User: A tryptophan is the only aromatic residue at this site on the ABM domain-containing protein from Mycetocola reblochoni. What surrounds it?

Target: MTLLSILDIRVPPERVDDLVSRYVGDGVLEASGALTADLAVDDDGSGRVVVTAVWPDRDAYAAWEESPVRTRFAHAIAAAVEGEITASGRTLELVHRS

Starting minibinder: HSLLELMMEAFARMKEEARRIMEENREILEREGEDGFVEVLTKVAKHVDLTEEDLEILIELVENSDLPEEEKRALIRFLRAIYRTAQLRKQQ

The predicted pose of the binder on its target:
């Protein structure tokens, strides 16, 4: 069962560029092993950042989520992006792609 | 033997690209210990088209490391998942 994961991150608006720079510069999405992944920011000046990814199955997603690799990235980002950070995630079954 | 020596021996048995990545990141390995180890293994897994034999070498290296047992299991699971996903991509 192919999964779509969505990670919704909130940071102070002035820290969005810092967050993006860490994700891109450290290659977080590339290291995840997802089939595809995207990082997007709201275009309304809010502190909302969304990461989406597609996984071949739940085991691939769970292996990333529980990995020491993801944990190290999460800690580095939290240390580098000062201020209040919140994040929530969910997974969906991907039933159709064009 | 030190973790660095074990890595050098392991990577000598792998594709040249993996050996090159290890050598390019030698300073990180010497300075950061287990964190450097995880970082370098991840770089190899991300950037090298591993064979099944290469994957088993990486897994053996993780098993012989000083990481806590639960982290070893999680990292091995992750390495296997990366490998499997890469094989699926080749099949398109």
């Amino acid at each position: 069962m192919t999964l779509l994961s969505i990670l919704d991150i909130r940071v102070p608006p002035e820290r969005v560029d810092d967050l993006v720079s860490r994700y891109v510069g450290d290659g977080v999405l590339e290291a995840s092993g997802a089939l595809t992944a995207d990082l997007a920011v709201d275009d309304d000046g809010s502190g909302r950042v969304v990461v989406t990814a597609v996984w071949p199955d739940r085991d691939a997603y769970a292996a990333w989520e529980e990995s020491p690799v993801r944990t190290r990235f999460a800690h580095a980002i939290a240390a580098a992006v000062e201020g209040e950070i919140t994040a929530s995630g969910r997974t969906l079954e991907l039933v159709h792609r064009s | 033997h030190s973790l660095l020596e074990l890595m050098m021996e392991a990577f000598a048995r792998m594709k040249e690209e993996a050996r090159r990545i290890m050598e390019e990141n030698r300073e990180i390995l010497e300075r950061e210990g287990e964190d450097g180890f995880v970082e370098v293994l991840t770089k190899v897994a991300k950037h090298v088209d591993l064979t099944e034999e290469d994957l088993e070498i990486l897994i053996e290296l993780v098993e012989n490391s000083d990481l806590p047992e639960e982290e070893k299991r999680a990292l091995i699971r992750f390495l296997r998942a990366i490998y499997r996903t890469a094989q699926l991509r080749k099949q398109q």

Advisor: The target's Trp64 sits in a largely helical patch with Ala63, Pro68 and Val69, flanked by acidic Asp59 and Glu66 and basic Arg72. The binder faces it with helices 3 and 5. All structures here, and all verdicts on binding, are computed rather than measured. Each trial makes replacements in the reference, the best binder so far.

User: What do I82L and T85F do?

Advisor: Computed binding goes down sharply. In helix 5, Ile82 grazes the target's Ala31 and Gly33, while Thr85 rests against its Leu35 and Pro56. Neither new residue keeps a steady contact, and the binder shifts, losing Arg89's hydrogen bond to the target's Ala34 backbone. Phenylalanine may be too bulky here, though leucine could share the blame.

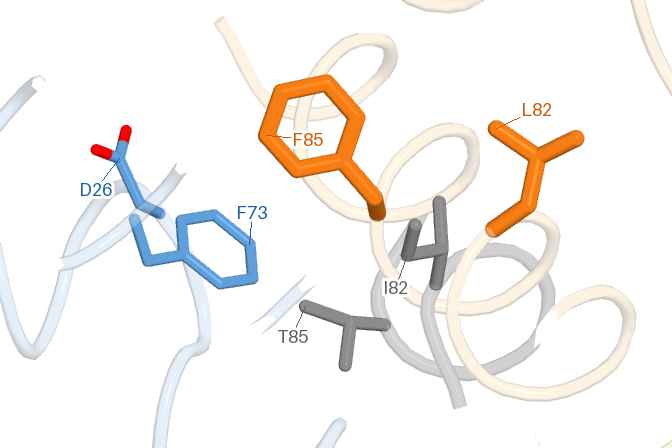
Overlay of T85F and I82L near target Asp26 and Phe73, with old side chains gray, new ones orange and target residues blue. Only one of the repeated predictions is pictured each time, with dashes for its possible hydrogen bonds; the discussion ignores those that don't recur across predictions.

User: And E32K with L75I?

Advisor: Predicted affinity decreases. Position 32, in helix 2, makes no steady target contact with either charge, and Ile75 lies against the target's Pro68 just as Leu75 does. The contacts leave the loss unexplained.

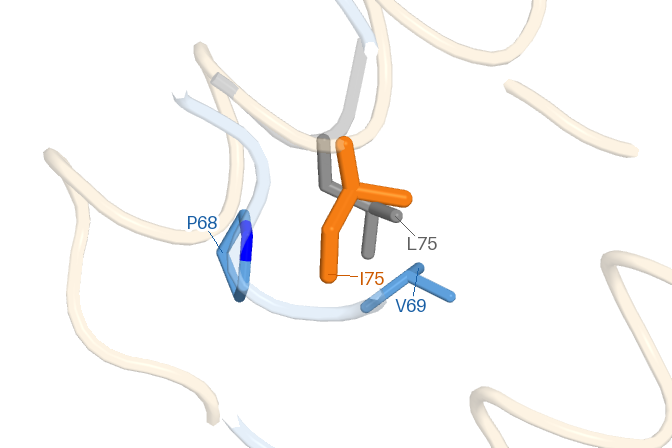
L75I beside target Pro68 and Val69.

User: How about D35W, E39Y and R84A?

Advisor: The predicted effect is strongly negative. In helix 3, Trp35 trades Asp35's salt bridge with the target's Arg72 for packing against Arg72 and Phe73, while position 39 goes from brushing Arg72 to brushing the target's Asp26. Ala84, in helix 5, loses arginine's bridges to the target's Asp57 and Asp59. Giving up charge pairing on both helices plausibly explains the drop.

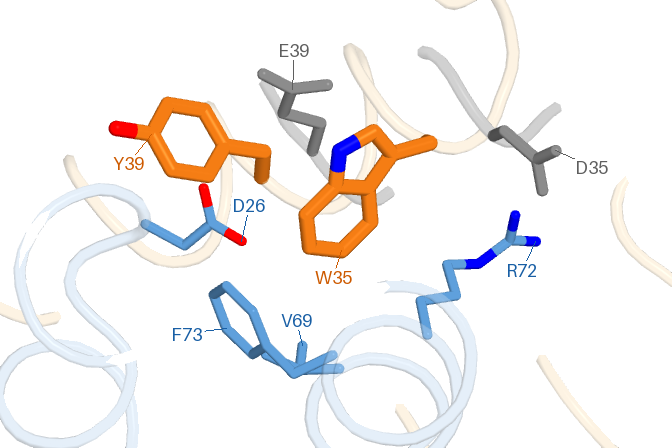
D35W and E39Y with target Asp26, Val69, Arg72 and Phe73.

User: What happens with A74L, R84Y and L88F?

Advisor: The trio is predicted to weaken binding greatly. In the reference, Ala74 touches the target's Pro68, Leu88 touches its Pro56, and Arg84 pairs with its aspartates. The variant cannot be placed reliably, so its contacts are unknown. Added bulk or lost charge could be responsible.

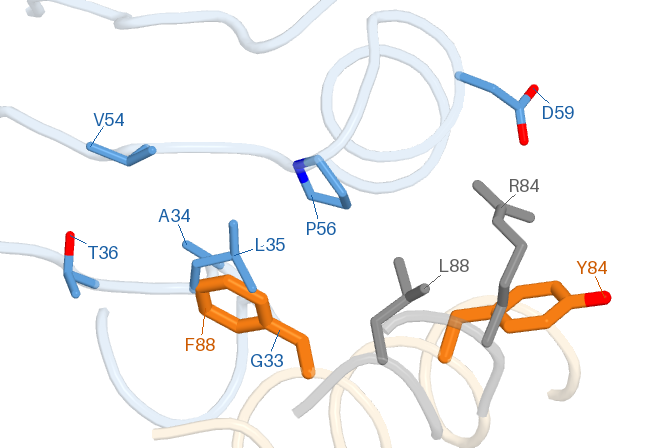
Overlay of L88F and R84Y near target Leu35, Pro56 and Asp59.

User: What about E39D and R77T?

Advisor: Predicted affinity is essentially unchanged, and the reference stays. Arg77, in helix 5, bridges to the target's Asp59 and Glu66 and lies across its Ala62 and Ala63; threonine only grazes Ala63. Asp39 loses a faint contact with the target's Arg72, and Arg84's bridge to Asp59 also goes. New packing by the binder's Val38, Lys46 and Ile82 may compensate.

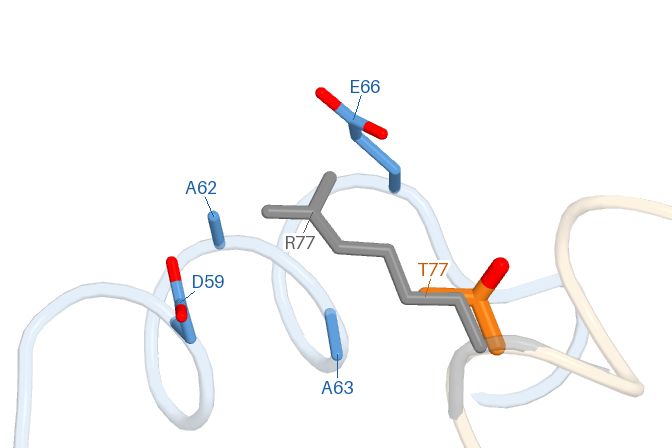
R77T with target Asp59, Ala62, Ala63 and Glu66.

User: And R77F with F78Y?

Advisor: Computed binding goes down steeply, and no dependable placement emerges. The reference's Phe78, in helix 5, nestles among the target's Ser32, Ala63, Trp64, Ser67 and Val69. Since position 77 can lose its charge, as with threonine, crowding by its new ring or by tyrosine's hydroxyl is a reasonable guess.

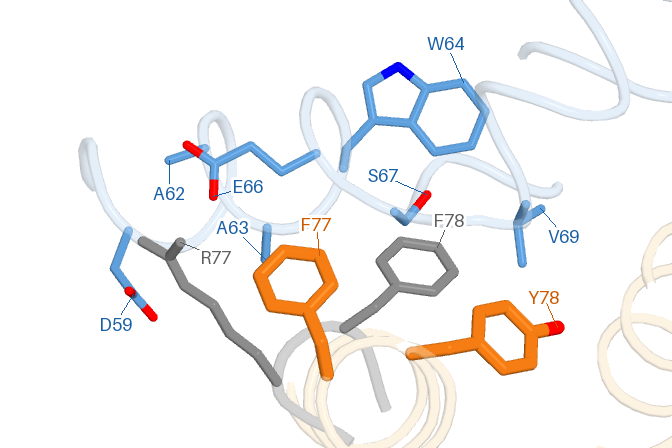
Overlay of R77F and F78Y near target Asp59, Trp64, Glu66 and Ser67.

User: What comes of K46T and F78H?

Advisor: The predicted effect is positive, and this becomes the reference. His78 keeps phenylalanine's packing partners and adds hydrogen bonds to the target's Ser32 backbone and Ser67. In helix 3, position 46 moves its contact from the target's Glu30 to Ala31. A ring that both fills the pocket and satisfies its polar groups is an appealing explanation, but Thr46 may contribute too.

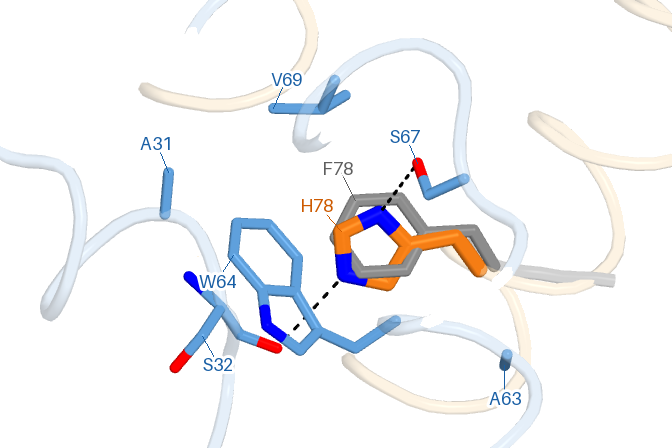
F78H among target Ala31, Ser32, Ala63, Trp64, Ser67 and Val69.

User: How do E71D and A81R fare?

Advisor: Predicted affinity decreases markedly. In helix 5, the shorter Asp71 still touches the target's Pro68 but loses glutamate's bridge to Arg72. Where Ala81 skims the target's Ala60 and Ala63, Arg81 packs against them and bridges to Asp59. However, Arg84 loses its own bridge to Asp59, and His78 loses contact with the target's Val69, suggesting that the new arginine displaces its neighbors.

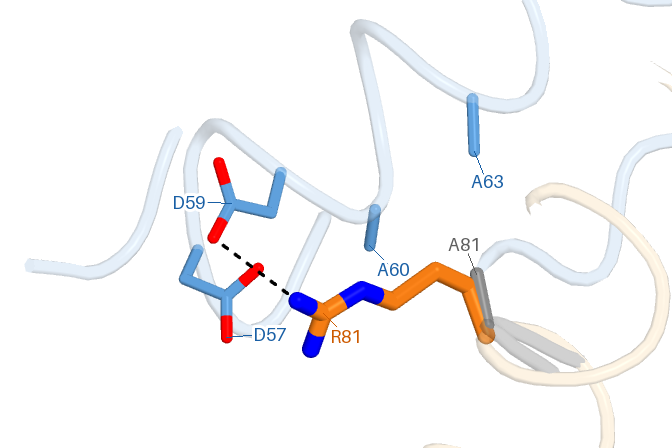
A81R with target Asp57, Asp59, Ala60 and Ala63.

User: What about A74G, L75F and R77M?

Advisor: These are predicted to weaken binding severely. Positions 74 and 75 come away from the target's Pro68, Met77 keeps none of arginine's contacts, and the binder moves. Glycine may loosen the helix, and phenylalanine may fit poorly against the proline, but their effects cannot be separated.

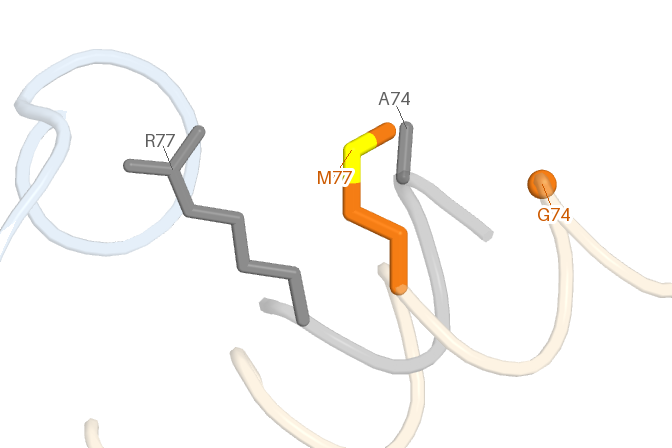
Overlay of R77M and A74G, with no target residue close enough to draw.

User: And D35E, L88I and R89L?

Advisor: Computed binding goes far down. The binder changes position, with Glu35 off the target's Arg72 and Ile88 off its Pro56. Arg89, in helix 5, hydrogen-bonds to the backbone of the target's Ala34 and Leu35. Leucine's side chain cannot do that, and it ends up grazing the target's Arg70 and Thr71. Losing that anchor may contribute.

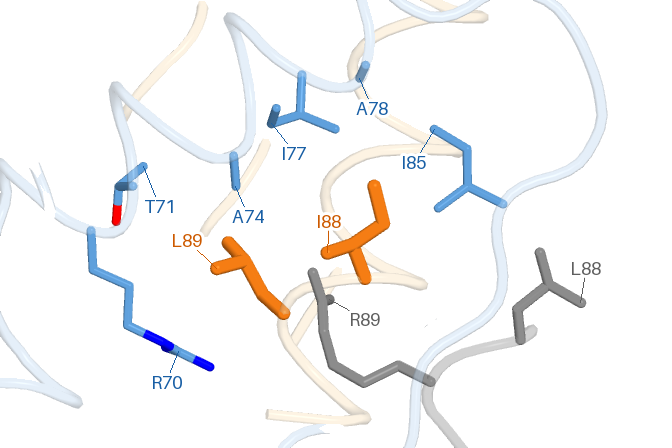
Overlay of R89L and L88I near target Arg70, Thr71 and Ala74.

User: What do E34L, T46I and R84F give?

Advisor: A large negative predicted effect. In helix 3, Leu34 loses glutamate's light touch on the target's Arg72, and Ile46 loses threonine's contact with Ala31. The binder relocates, and Phe84, unable to pair with aspartates, settles against the target's Ala74, Ile85, Thr86 and Ala87. The greasier surface may no longer favor the original site.

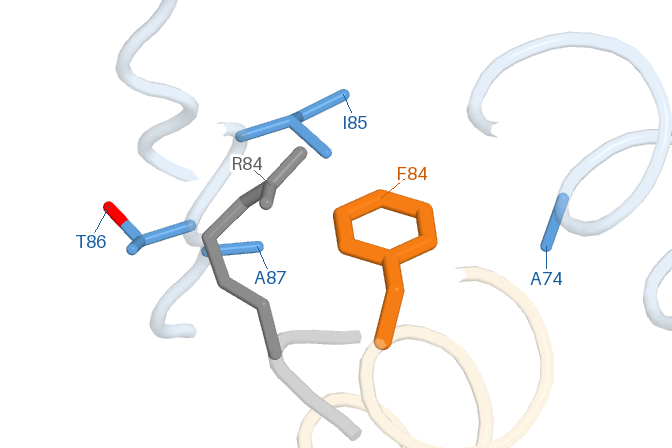
Overlay of R84F near target Ala74, Ile85, Thr86 and Ala87.

User: How about E34D, A74N and R77E?

Advisor: Predicted affinity decreases drastically, with no trustworthy placement to inspect. In the reference, these positions meet the target's Arg72, its Pro68, and its acidic Asp59 and Glu66, respectively. Glutamate at 77 would probably repel those acids, and asparagine may suit the proline less than alanine does.

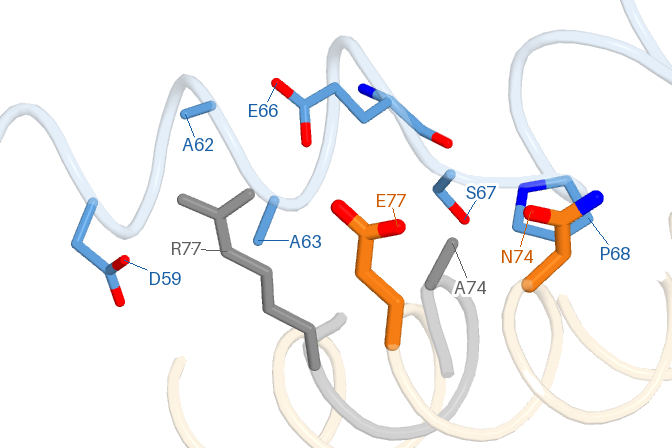
Overlay of R77E and A74N near target Asp59, Glu66 and Pro68.

User: And E34W, R77K and H78V?

Advisor: The combination is predicted to weaken binding substantially, and where the variant sits is uncertain. Lysine preserves the charge at 77, while tryptophan puts bulk near the target's Arg72. Valine lacks histidine's ring and hydrogen-bonding groups, so a poorly filled pocket at the target's Trp64 is one likely cause.

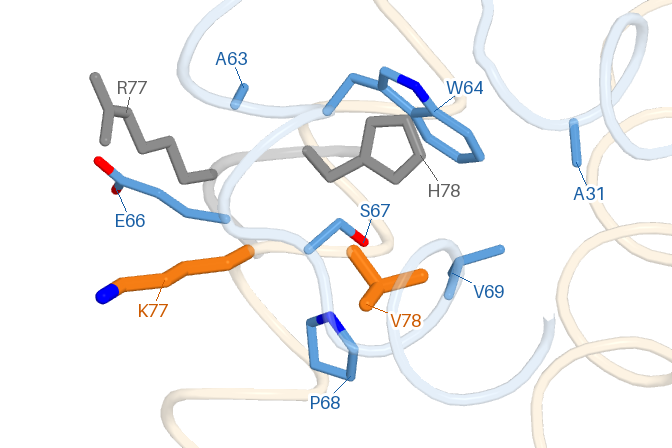
Overlay of H78V and R77K near target Ala63, Trp64, Glu66 and Ser67.

User: What happens with A81G and R84L?

Advisor: Computed binding goes down heavily, and the complex cannot be modelled with confidence. Glycine removes the methyl group that skims the target's Ala60 and Ala63, and it tends to destabilize helices. Leucine cannot reproduce Arg84's pairing with the target's aspartates. Either could matter.

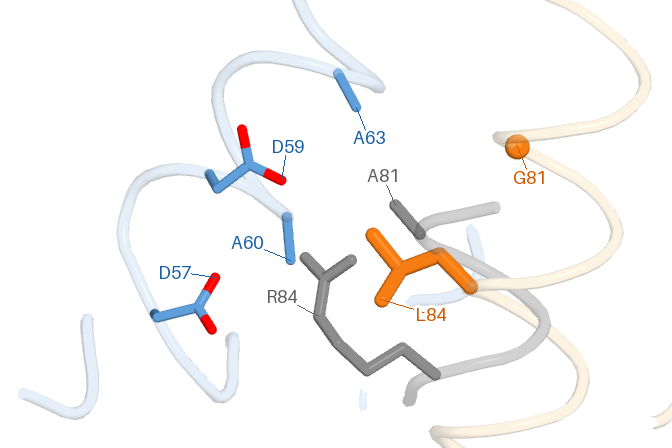
Overlay of R84L and A81G near target Asp57, Asp59, Ala60 and Ala63.

User: What about T42V, H78L and L88W?

Advisor: The predicted effect is negative. Leu78 retains most of the pocket packing but loses histidine's hydrogen bonds to the target's Ser32 and Ser67. In helix 3, Val42 keeps threonine's contact with the target's Ala31 but not Val69, and Val38 loses Val69 and Arg72. Trp88 reaches the target's Leu35 as well as Pro56, apparently too little to compensate.

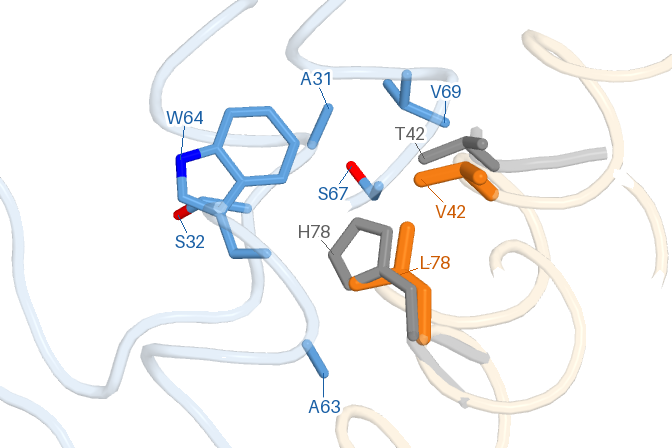
H78L and T42V with target Ala31, Ser32, Trp64, Ser67 and Val69.

User: And I28L, E39Y and H47Y?

Advisor: Predicted affinity increases, so all three enter the reference. None of the old residues touches the target steadily, nor does Leu28 in helix 2. From helix 3, Tyr39 just reaches the target's Asp26 and Tyr47 its Glu30. Such faint contacts hardly explain the gain, which might instead involve the binder's own packing.

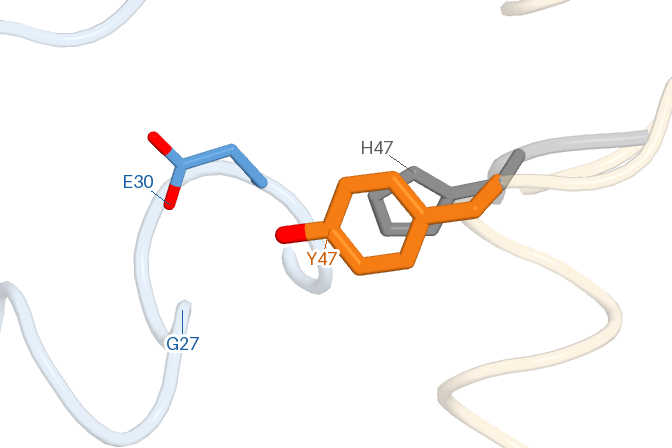
H47Y beside target Gly27 and Glu30.

User: How do M8E, K43R and D66G fare?

Advisor: Computed binding holds about level, and the reference is kept. Position 8 in helix 1 and position 66 in a loop make no steady target contact before or after. Arg43, in helix 3, brushes the target's Asp26 where lysine has no steady partner, seemingly too lightly to matter.

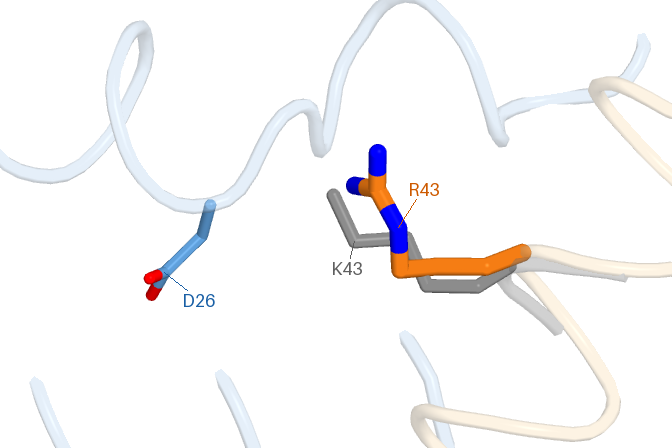
K43R beside target Asp26.

User: Which design is best overall?

Advisor: The one carrying I28L, E39Y, K46T, H47Y and F78H, which is predicted to bind far better than the start, with a confidently modelled interface.

Final design: HSLLELMMEAFARMKEEARRIMEENRELLEREGEDGFVYVLTKVATYVDLTEEDLEILIELVENSDLPEEEKRALIRHLRAIYRTAQLRKQQ

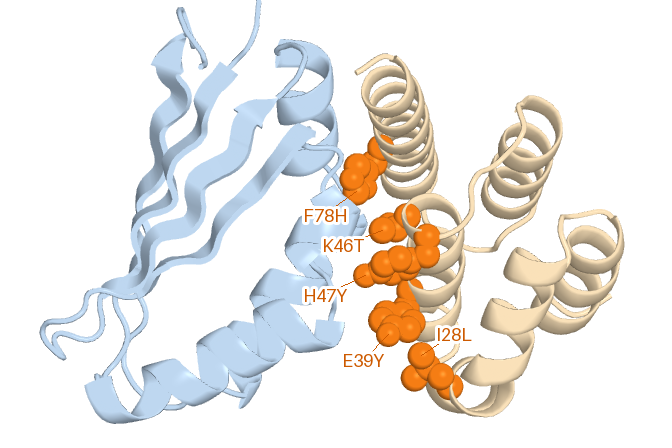
The final complex, with the target pale blue, the binder pale orange and side chains that differ from the start as orange spheres.

User: What does this target want from a binder?

Advisor: The predictions favor histidine at binder position 78, packed beside the target's Trp64 and hydrogen-bonded to Ser67 and the backbone of Ala31 and Ser32. Around it, they favor Glu34, Asp35 and Glu71 pairing with the target's Arg72, and Arg84 with its Asp59. Arg77 also meets the target's acids, although a variant with threonine there fares about as well.

Modest side chains supply the packing: Val38, Thr42 and Thr46 along the target's Val69 and Ala31, Ala74 and Leu75 on its Pro68, and Leu88 on its Pro56. Thr85 and Arg89 hydrogen-bond to the target's backbone from Gly33 to Leu35.

The predictions discourage crowding helix 5 with larger side chains, putting glycine in it, stripping Arg84 or Arg89 of their polar groups, and facing the target's acids with another acid. Because every trial combines replacements, these preferences remain inferences about individual positions.